User: The target is an archaeal non-specific serine/threonine protein kinase, or one domain of it: MHALELQVDALRTREKDSASRKTYDEVFDHAALLNLQKLINAGHLSTLDYPVSTGKEANVFHGTDAKGRGKAVKIYRINTATFRNLARYIEGDARFKNVRRGTKPTILAWARKEHKNLLRMSDAGVRVPRPETLQENILVMEYVGDEERPAPLLKDVELEDPVAVYEDVLGNLRAIRKAELVHADFSEYNLLVWDGKVVVIDVGQSVPLDHSRAAEWFARDVGNVARYFRRLGVETSPEAIEAAITGA

The starting minibinder is: MDKIFLSFLKFGENFAELEGGKSEEERKVFEEIKKLDVKTKEDYRKFFKLLFKFVSLIQKRVQ

The two are predicted to dock like this:
């Protein structure tokens, strides 16, 4: 066994013994460092630079690949409080039937689910951050933004042309439907705006159309879009949006 | 102090206790990491560069 593997095993034991310290923020564990090193050795990353987003589910970092291209590096948190809400989206998704119980298996399944959804959405023409690779709980994908800042959320910007952005949102919803998925949390809180176009993010909860809750969550997605764009003066309705997406 | 940096320092100290410090180069790099006061994007860039150098030195030694 490599000495580095022995170190990981020893740190794993120490991490277990530190369970009484559950109040401290476990942004990185011993496995995360080794997995980052694997990504570097494989050429997916050259640098990890700074945090761009912190959240209950994950922290996102700016990094670069070997060609100097900007990357978003999403490291999923292993904290217990929020992962329990994730299980219901894994449950009932036929693609993920054999997920073992426990915090870490659930988080790893969630990361795999998001990666798989990004690939399927990207292939269907949804504007998502282009996925590159997943290593355990570390997802490497396109960075959307520039050197000064990440792309802002739709909720945080004033639109020069709300109708044009609305049409772009409809195009993305049609593409998600073509991928046979429901986003299940589609709203101005999960859309970035960059160069006048939206970018769909946080797709881990997305489920196939045959999921028992898909119809309910689709209606919620449609309702969110209708409500947001009506506030901006766009003439729309849930019915108009659904017709536009399904071709009816 | 940033929670993300503190989490790395705590994790890095455990890692250094188990394997780091077996060479002078490794000790020097980790001492440089400990001196950092990480507040800005440039501070984070320096931190990650040194951290990856530290892990790389350990990896080379155990090959």
């Amino acid at each position: 066994m490599h000495a580095l593997e022995l170190q990981v095993d020893a740190l794993r034991t120490r991490e277990k013994d530190s369970a009484s310290r559950k109040t401290y923020d476990e942004v990185f564990d011993h496995a995360a460092l080794l997995n980052l090193q694997k990504l570097i050795n494989a050429g997916h990353l050259s640098t990890l630079d700074y945090p761009v987003s912190t959240g209950k589910e994950a922290n996102v970092f700016h990094g670069t690949d070997a060609k100097g291209r900007g990357k978003a590096v999403k490291i999923y948190r292993i904290n217990t409080a929020t992962f329990r809400n994730l299980a219901r989206y894994i449950e009932g998704d036929a693609r993920f039937k054999n997920v073992r119980r426990g915090t870490k298996p659930t988080i790893l399944a969630w990361a795999r689910k998001e990666h798989k959804n990004l690939l399927r959405m990207s292939d269907a023409g949804v504007r998502v951050p282009r996925p590159e690779t997943l290593q355990e709980n570390i997802l490497v994908m396109e960075y959307v933004g520039d050197e000064e800042r990440p792309a802002p959320l739709l909720k945080d910007v004033e639109l020069e042309d709300p109708v044009a952005v609305y049409e772009d949102v409809l195009g993305n919803l049609r593409a998600i439907r073509k991928a046979e998925l429901v986003h299940a949390d589609f709203s101005e809180y999960n859309l970035l705006v960059w160069d006048g176009k939206v970018v769909v993010i946080d797709v881990g909860q997305s489920v196939p159309l045959d999921h028992s809750r898909a119809a309910e969550w689709f209606a919620r997605d449609v309702g969110n879009v209708a409500r947001y764009f009506r506030r901006l003066g766009v003439e729309t309705s849930p019915e108009a949006i659904e017709a536009a997406i399904t071709g009816a | 102090m940033d929670k993300i940096f503190l989490s790395f320092l705590k994790f890095g100290e455990n890692f250094a206790e188990l394997e780091g410090g077996k060479s002078e180069e490794e000790r020097k790099v980790f001492e440089e990491i400990k001196k950092l006061d990480v507040k800005t994007k440039e501070d984070y860039r320096k931190f990650f560069k040194l951290l990856f150098k530290f892990v790389s030195l350990i990896q080379k030694r155990v090959q």

Where do they meet?

Advisor: Binder helix 3 lies against target Leu33, Leu36, Ile40 and the strand from Leu48 to Pro51. Helix 1 reaches target Val27, Phe28 and the target's N-terminal stretch. All structures and binding outcomes here are computed, not measured.

User: Take glutamate in place of binder Lys3, which has no stable contact, and tyrosine in place of Phe15, which touches target Leu4, Gln7 and Leu11. Is the prediction better, worse or a tie?

Advisor: Better, and both substitutions carry forward. Glu3 forms a salt bridge with target Arg77, while the binder shifts and Tyr15 has no lasting partner. The charge pair may help, but neither substitution is isolated.

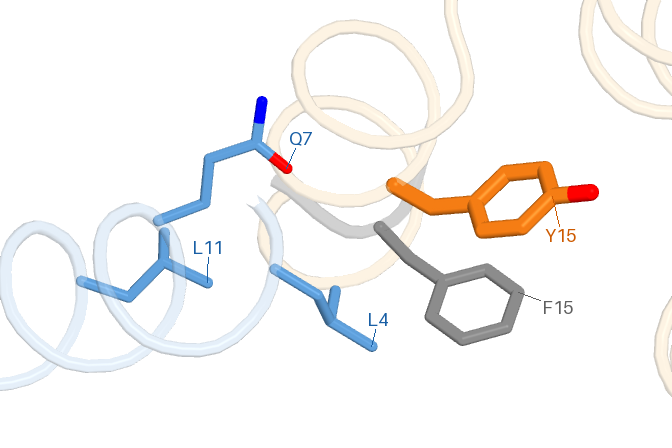
Tyrosine in place of Phe15 near target Leu4, Gln7 and Leu11, with the old side chain gray, the new orange and target residues blue. Throughout, dashed lines are the polar contacts of just the one model drawn; the description keeps to bonds found in a majority of the models.

User: Next, histidine in place of Phe11, which touches target His30 and Leu33, and valine in place of Phe48, which touches target Phe28, Leu48, Asp49 and Phe61. Is association disrupted?

Advisor: Yes, severely, in the prediction. No reliable pose emerges. Valine probably cannot fill the largely hydrophobic space around Phe48, though histidine may contribute.

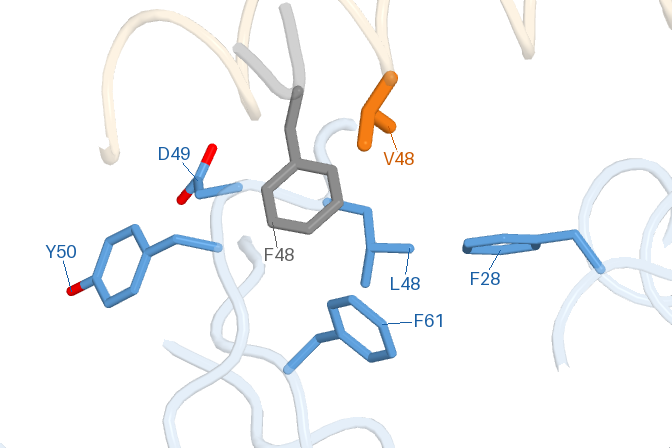
Valine in place of Phe48, with target Phe28, Leu48 and Phe61.

User: With alanine in place of that same Phe48, and lysine in place of Leu18, which meets target Gln7 and Leu11, would binding be weaker or stronger?

Advisor: Much weaker than the best design so far, as modelled, again without a dependable pose. Both variants that shrink Phe48 suffer, suggesting its ring matters, although each has a second substitution.

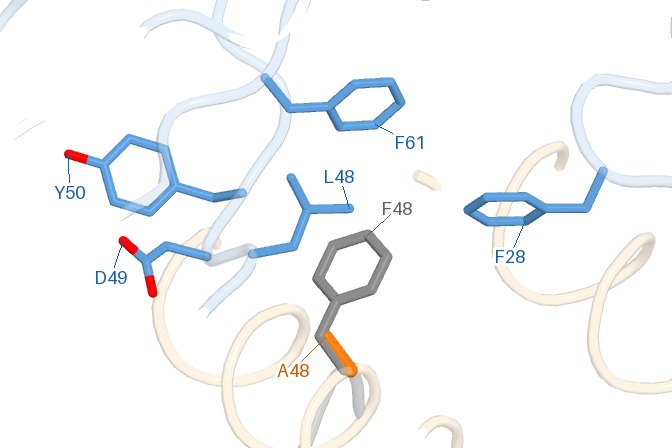
Alanine in place of Phe48, overlaid on the earlier pose, with target Phe28, Leu48 and Phe61.

User: Binder Lys41 touches target Tyr50 and hydrogen-bonds to the backbone of target Glu147 and Glu148; binder Tyr44 rests on target Tyr50 and Pro51. What are phenylalanine in place of Lys41 and lysine in place of Tyr44 likely to do?

Advisor: Greatly diminish predicted binding. The binder cannot be placed with confidence. Losing the hydrogen-bond donor, the aromatic packing or both could explain it.

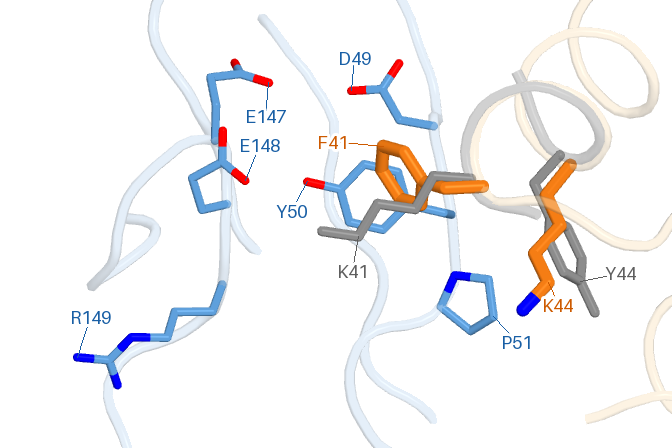
Phenylalanine in place of Lys41 and lysine in place of Tyr44, overlaid on the earlier pose, with target Tyr50, Pro51, Glu147 and Glu148.

User: How does alanine in place of both Phe5 and Phe11 look? Phe5 has no regular partner, while Phe11 touches target His30 and Leu33.

Advisor: Very promising: predicted binding improves greatly, making this the best design so far. The binder shifts, Ala11 keeps target Leu33, and binder Phe8 gains target Phe28, Leu33 and Leu36. Less bulk may let Phe8 settle in, though neither alanine can be credited alone.

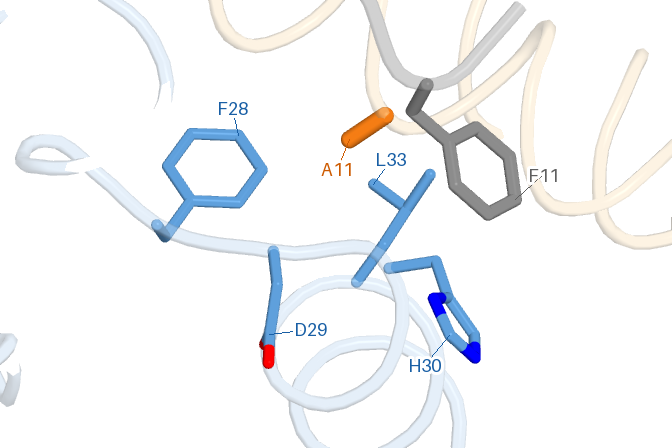
Alanine in place of Phe11, with the old binder overlaid on the new pose beside target Phe28, His30 and Leu33.

User: Building on that, take methionine in place of Phe52, which contacts target Leu33, Leu36, Ile40 and Leu48, and leucine in place of Gln59, which grazes target Leu34 and Gln37. Better, worse or tie?

Advisor: A predicted tie, so neither is kept. Met52 meets target Leu36, Gln37 and Ile40, and Leu59 lies against target Leu34 and Gln37. Binder Phe8 loses target Leu36, and binder Val55 loses target Gln37, so gains and losses may cancel.

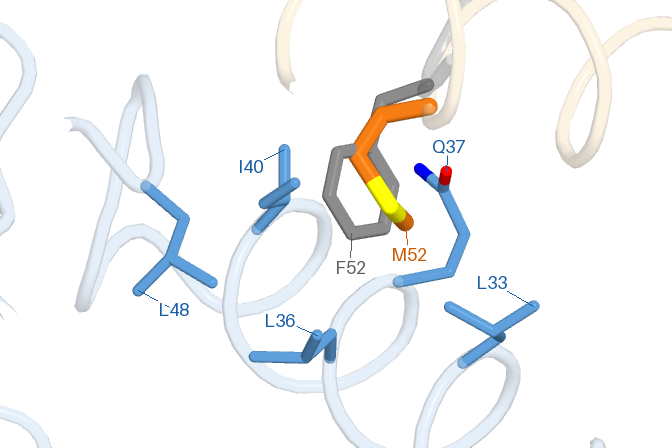
Methionine in place of Phe52, with target Leu36, Gln37 and Ile40.

User: Does methionine in place of Phe52 disrupt association when paired with asparagine in place of Lys10, which has no stable contact?

Advisor: No, predicted association is about the same. Asn10 stays unengaged, and Met52 again meets target Leu36, Gln37 and Ile40. Methionine seems an adequate hydrophobic stand-in.

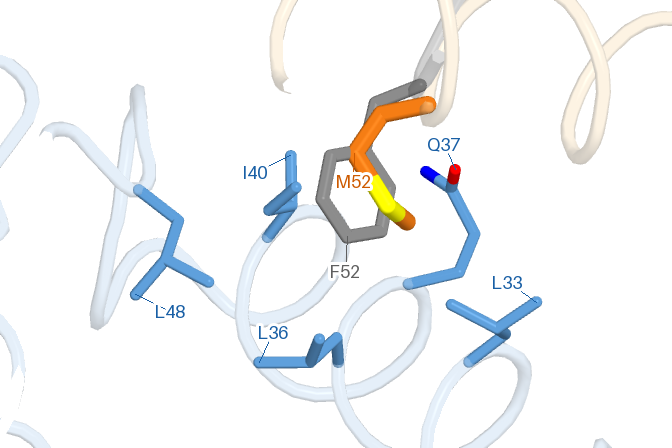
Methionine in place of Phe52 among target Leu33, Leu36, Gln37, Ile40 and Leu48.

User: Consider leucine in place of Ser7, which touches target Val27, and histidine in place of Tyr44, on target Tyr50 and Pro51. Weaker or stronger?

Advisor: Probably neither; the predictions are roughly equal. Leu7 meets target Phe28, and His44 keeps both of tyrosine's partners, suggesting that another flat ring can serve.

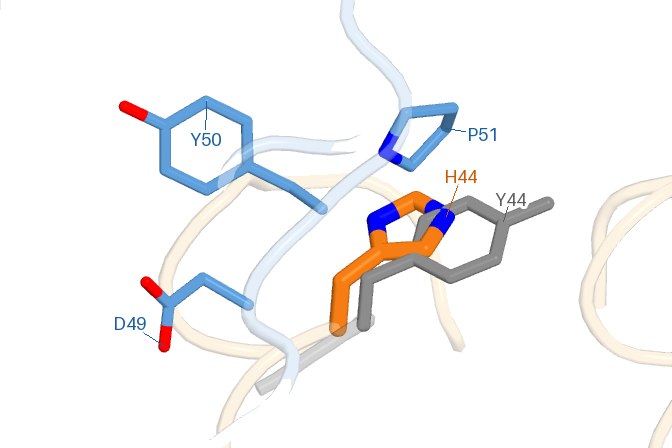
Histidine in place of Tyr44, with target Asp49, Tyr50 and Pro51.

User: Binder Phe8 touches target Phe28, Leu33, Leu36 and Phe61; binder Val55 touches target Leu33 and Gln37. What are tryptophan in place of Phe8 and glycine in place of Val55 likely to do?

Advisor: Sharply diminish expected binding. Trp8 adds target Ala32 and Ile75, but Gly55 only brushes target Gln37. Glycine removes packing and may loosen the helix, or tryptophan may crowd the site despite its extra contacts.

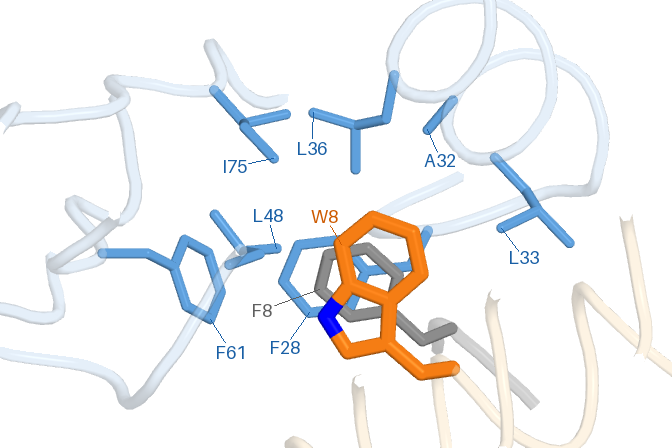
Tryptophan in place of Phe8, with target Phe28, Ala32, Leu33, Leu36, Phe61 and Ile75.

User: How do tyrosine in place of Asp2 and aspartate in place of Lys34, in binder helix 2, look? Neither old residue holds a target contact.

Advisor: Unremarkable, with computed binding essentially unchanged. Tyr2 stays free, while Asp34 forms a salt bridge with target Arg21. That pairing may barely repay the cost of shedding water.

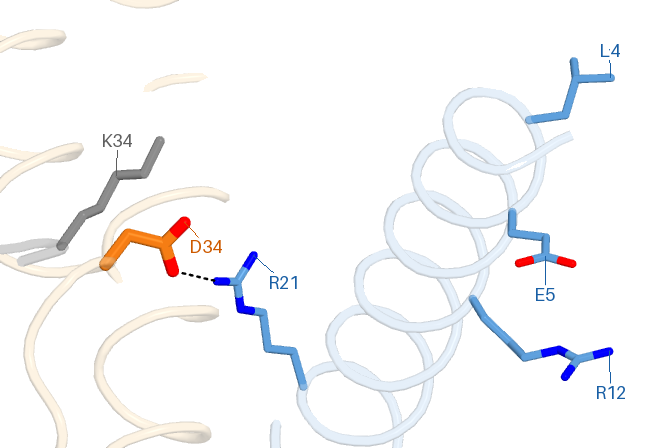
Aspartate in place of Lys34, with target Arg12 and Arg21.

User: Now aspartate in place of Ser7, beside target Val27, and arginine in place of Tyr44, on target Tyr50 and Pro51. Better, worse or tie?

Advisor: Far worse, by prediction. Asp7 touches target Val27 and Phe28. Arg44 leaves target Tyr50 and hydrogen-bonds to the backbone of target Asp49, while the pose shifts and binder Arg45 loses its own backbone bond there. Either charge against a nonpolar patch or disturbed strand contacts could be responsible.

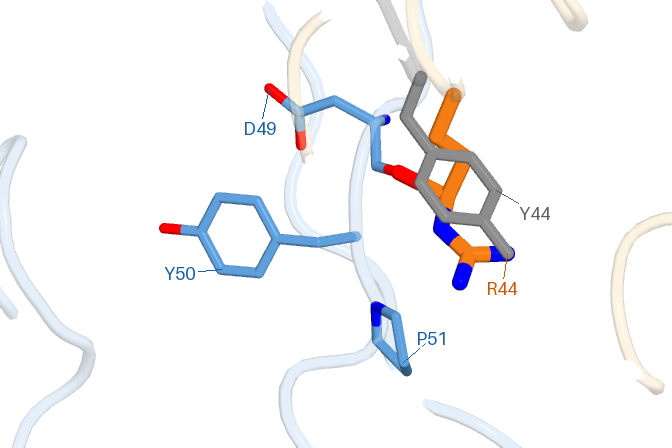
Arginine in place of Tyr44, with target Asp49, Tyr50 and Pro51.

User: Binder Lys41 now holds target Tyr50 and the Glu148 backbone; binder Phe52 covers target Leu33, Leu36, Ile40 and Leu48. Does arginine in place of both disrupt association?

Advisor: No, modelled association is largely unaffected. Arg41 keeps those contacts and adds a hydrogen bond to the target Glu147 backbone. Arg52 retains target Ile40 and bonds to the target Ser46 backbone. These bonds may offset lost hydrophobic packing.

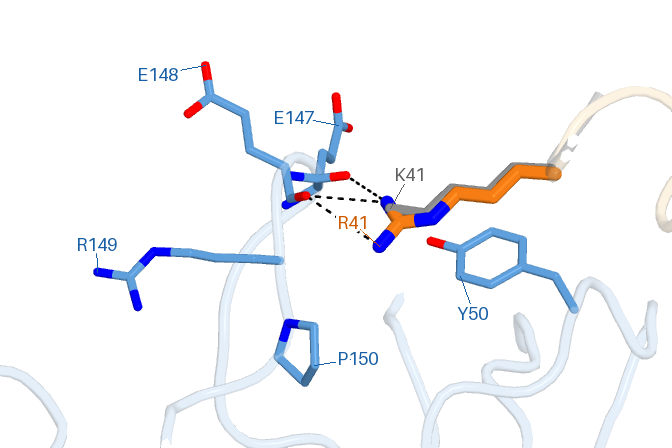
Arginine in place of Lys41, with target Tyr50, Glu147 and Glu148.

User: Would phenylalanine in place of Tyr15, now on target Leu34, and leucine in place of Gln59, skimming target Leu34 and Gln37, make binding weaker or stronger?

Advisor: Neither, the predictions suggest. Phe15 keeps target Leu34 and adds His30, while Leu59 settles against target Leu34 and Gln37. The contacts do not explain why this added packing brings no gain.

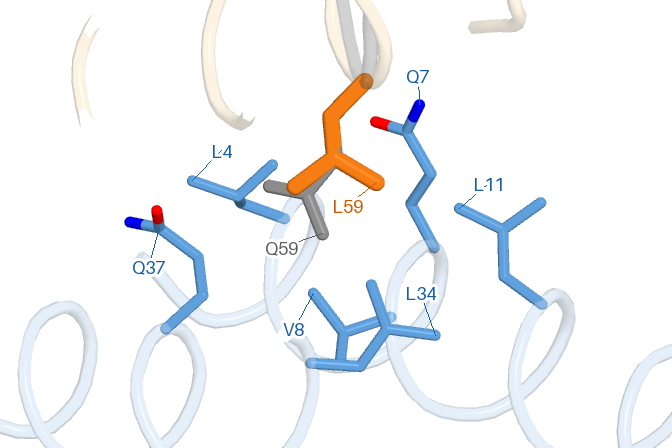
Leucine in place of Gln59, with the old binder overlaid on the new pose near target Leu34 and Gln37.

User: What is likely with isoleucine in place of Ser7, next to target Val27, and leucine in place of Tyr44, against target Tyr50 and Pro51?

Advisor: Diminished predicted binding. Ile7 meets target Tyr24 and Phe28, Leu44 keeps only target Tyr50, and binder Lys41 loses its bond to target Glu148. This fits a preference for a ring at position 44, though isoleucine may share the blame.

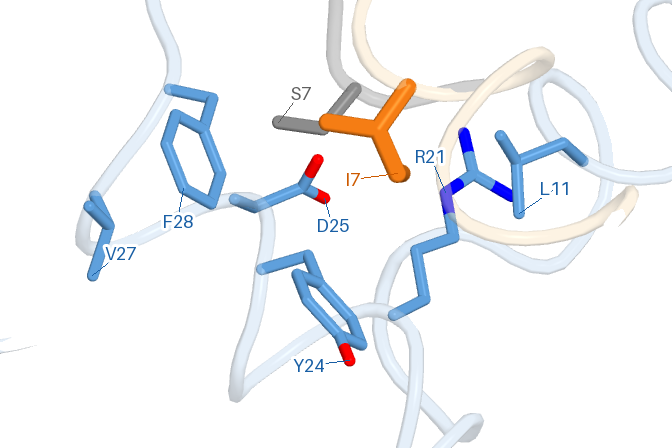
Isoleucine in place of Ser7, with target Tyr24, Val27 and Phe28.

User: How do valine in place of Met1, which touches target Pro51, and lysine in place of Val55, on target Leu33 and Gln37, look?

Advisor: Very poor; modelled binding deteriorates greatly. Val1 has no lasting contact. Lys55 reaches target Leu33, Leu34 and Gln37, but binder Phe52 loses target Leu33. A charge among leucines is plausibly costly, as is losing methionine's packing.

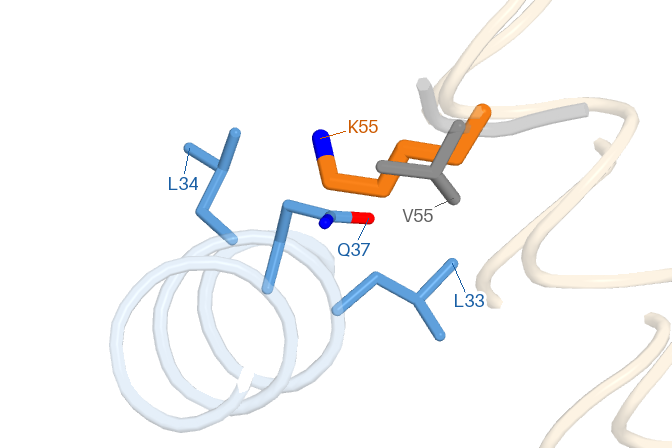
Lysine in place of Val55, with target Leu33, Leu34 and Gln37.

User: Take arginine in place of both Tyr15, on target Leu34, and Gln59, lightly touching target Leu34 and Gln37. Better, worse or tie?

Advisor: Worse, as computed. Arg15 still meets target Leu34, Arg59 only grazes target Gln37 and Asn41, and binder Leu51 loses target Leu33. Neither arginine finds a salt bridge with the target, so their charges may sit poorly here.

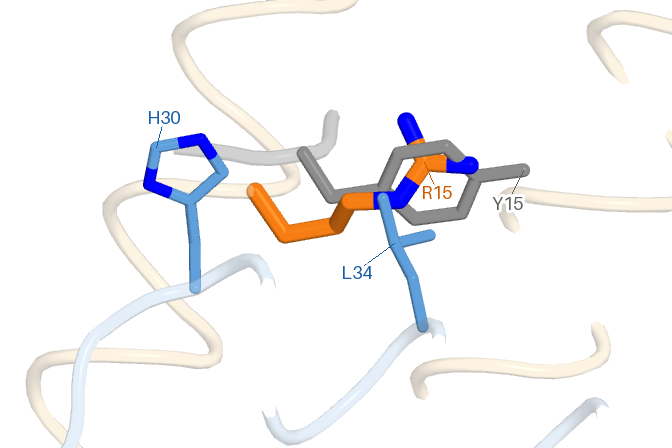
Arginine in place of Tyr15, with target His30 and Leu34.

User: Which design ranks highest overall?

Advisor: The variant carrying Glu3, Ala5, Ala11 and Tyr15, which has a confidently modelled interface and is predicted to bind far better than the start: MDEIALSFLKAGENYAELEGGKSEEERKVFEEIKKLDVKTKEDYRKFFKLLFKFVSLIQKRVQ

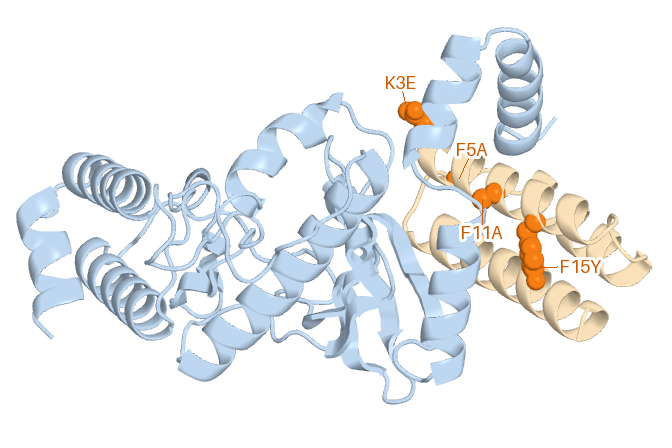
The whole complex, with the target pale blue, the binder pale orange and side chains that differ from the start as orange spheres.

User: What does this target want from a binder?

Advisor: The predictions favor a hydrophobic center, with binder Phe8, Phe48 and Phe52 covering target Phe28, Leu33, Leu36, Ile40, Leu48 and Phe61, flanked by binder Ile4, Leu51 and Val55 and a small residue at position 11. Position 52 appears flexible, accepting methionine or, alongside Arg41, arginine.

Around target Tyr50, they favor a ring at binder position 44, lysine or arginine at 41 to reach the target's loop backbone, and Arg45, which bonds to the target Asp49 backbone and pairs with target Glu147.

They disfavor shrinking Phe48, removing the ring at 44, glycine or lysine at 55, and arginines at 15 and 59 together. Because the substitutions come in pairs, each single-position preference remains an inference.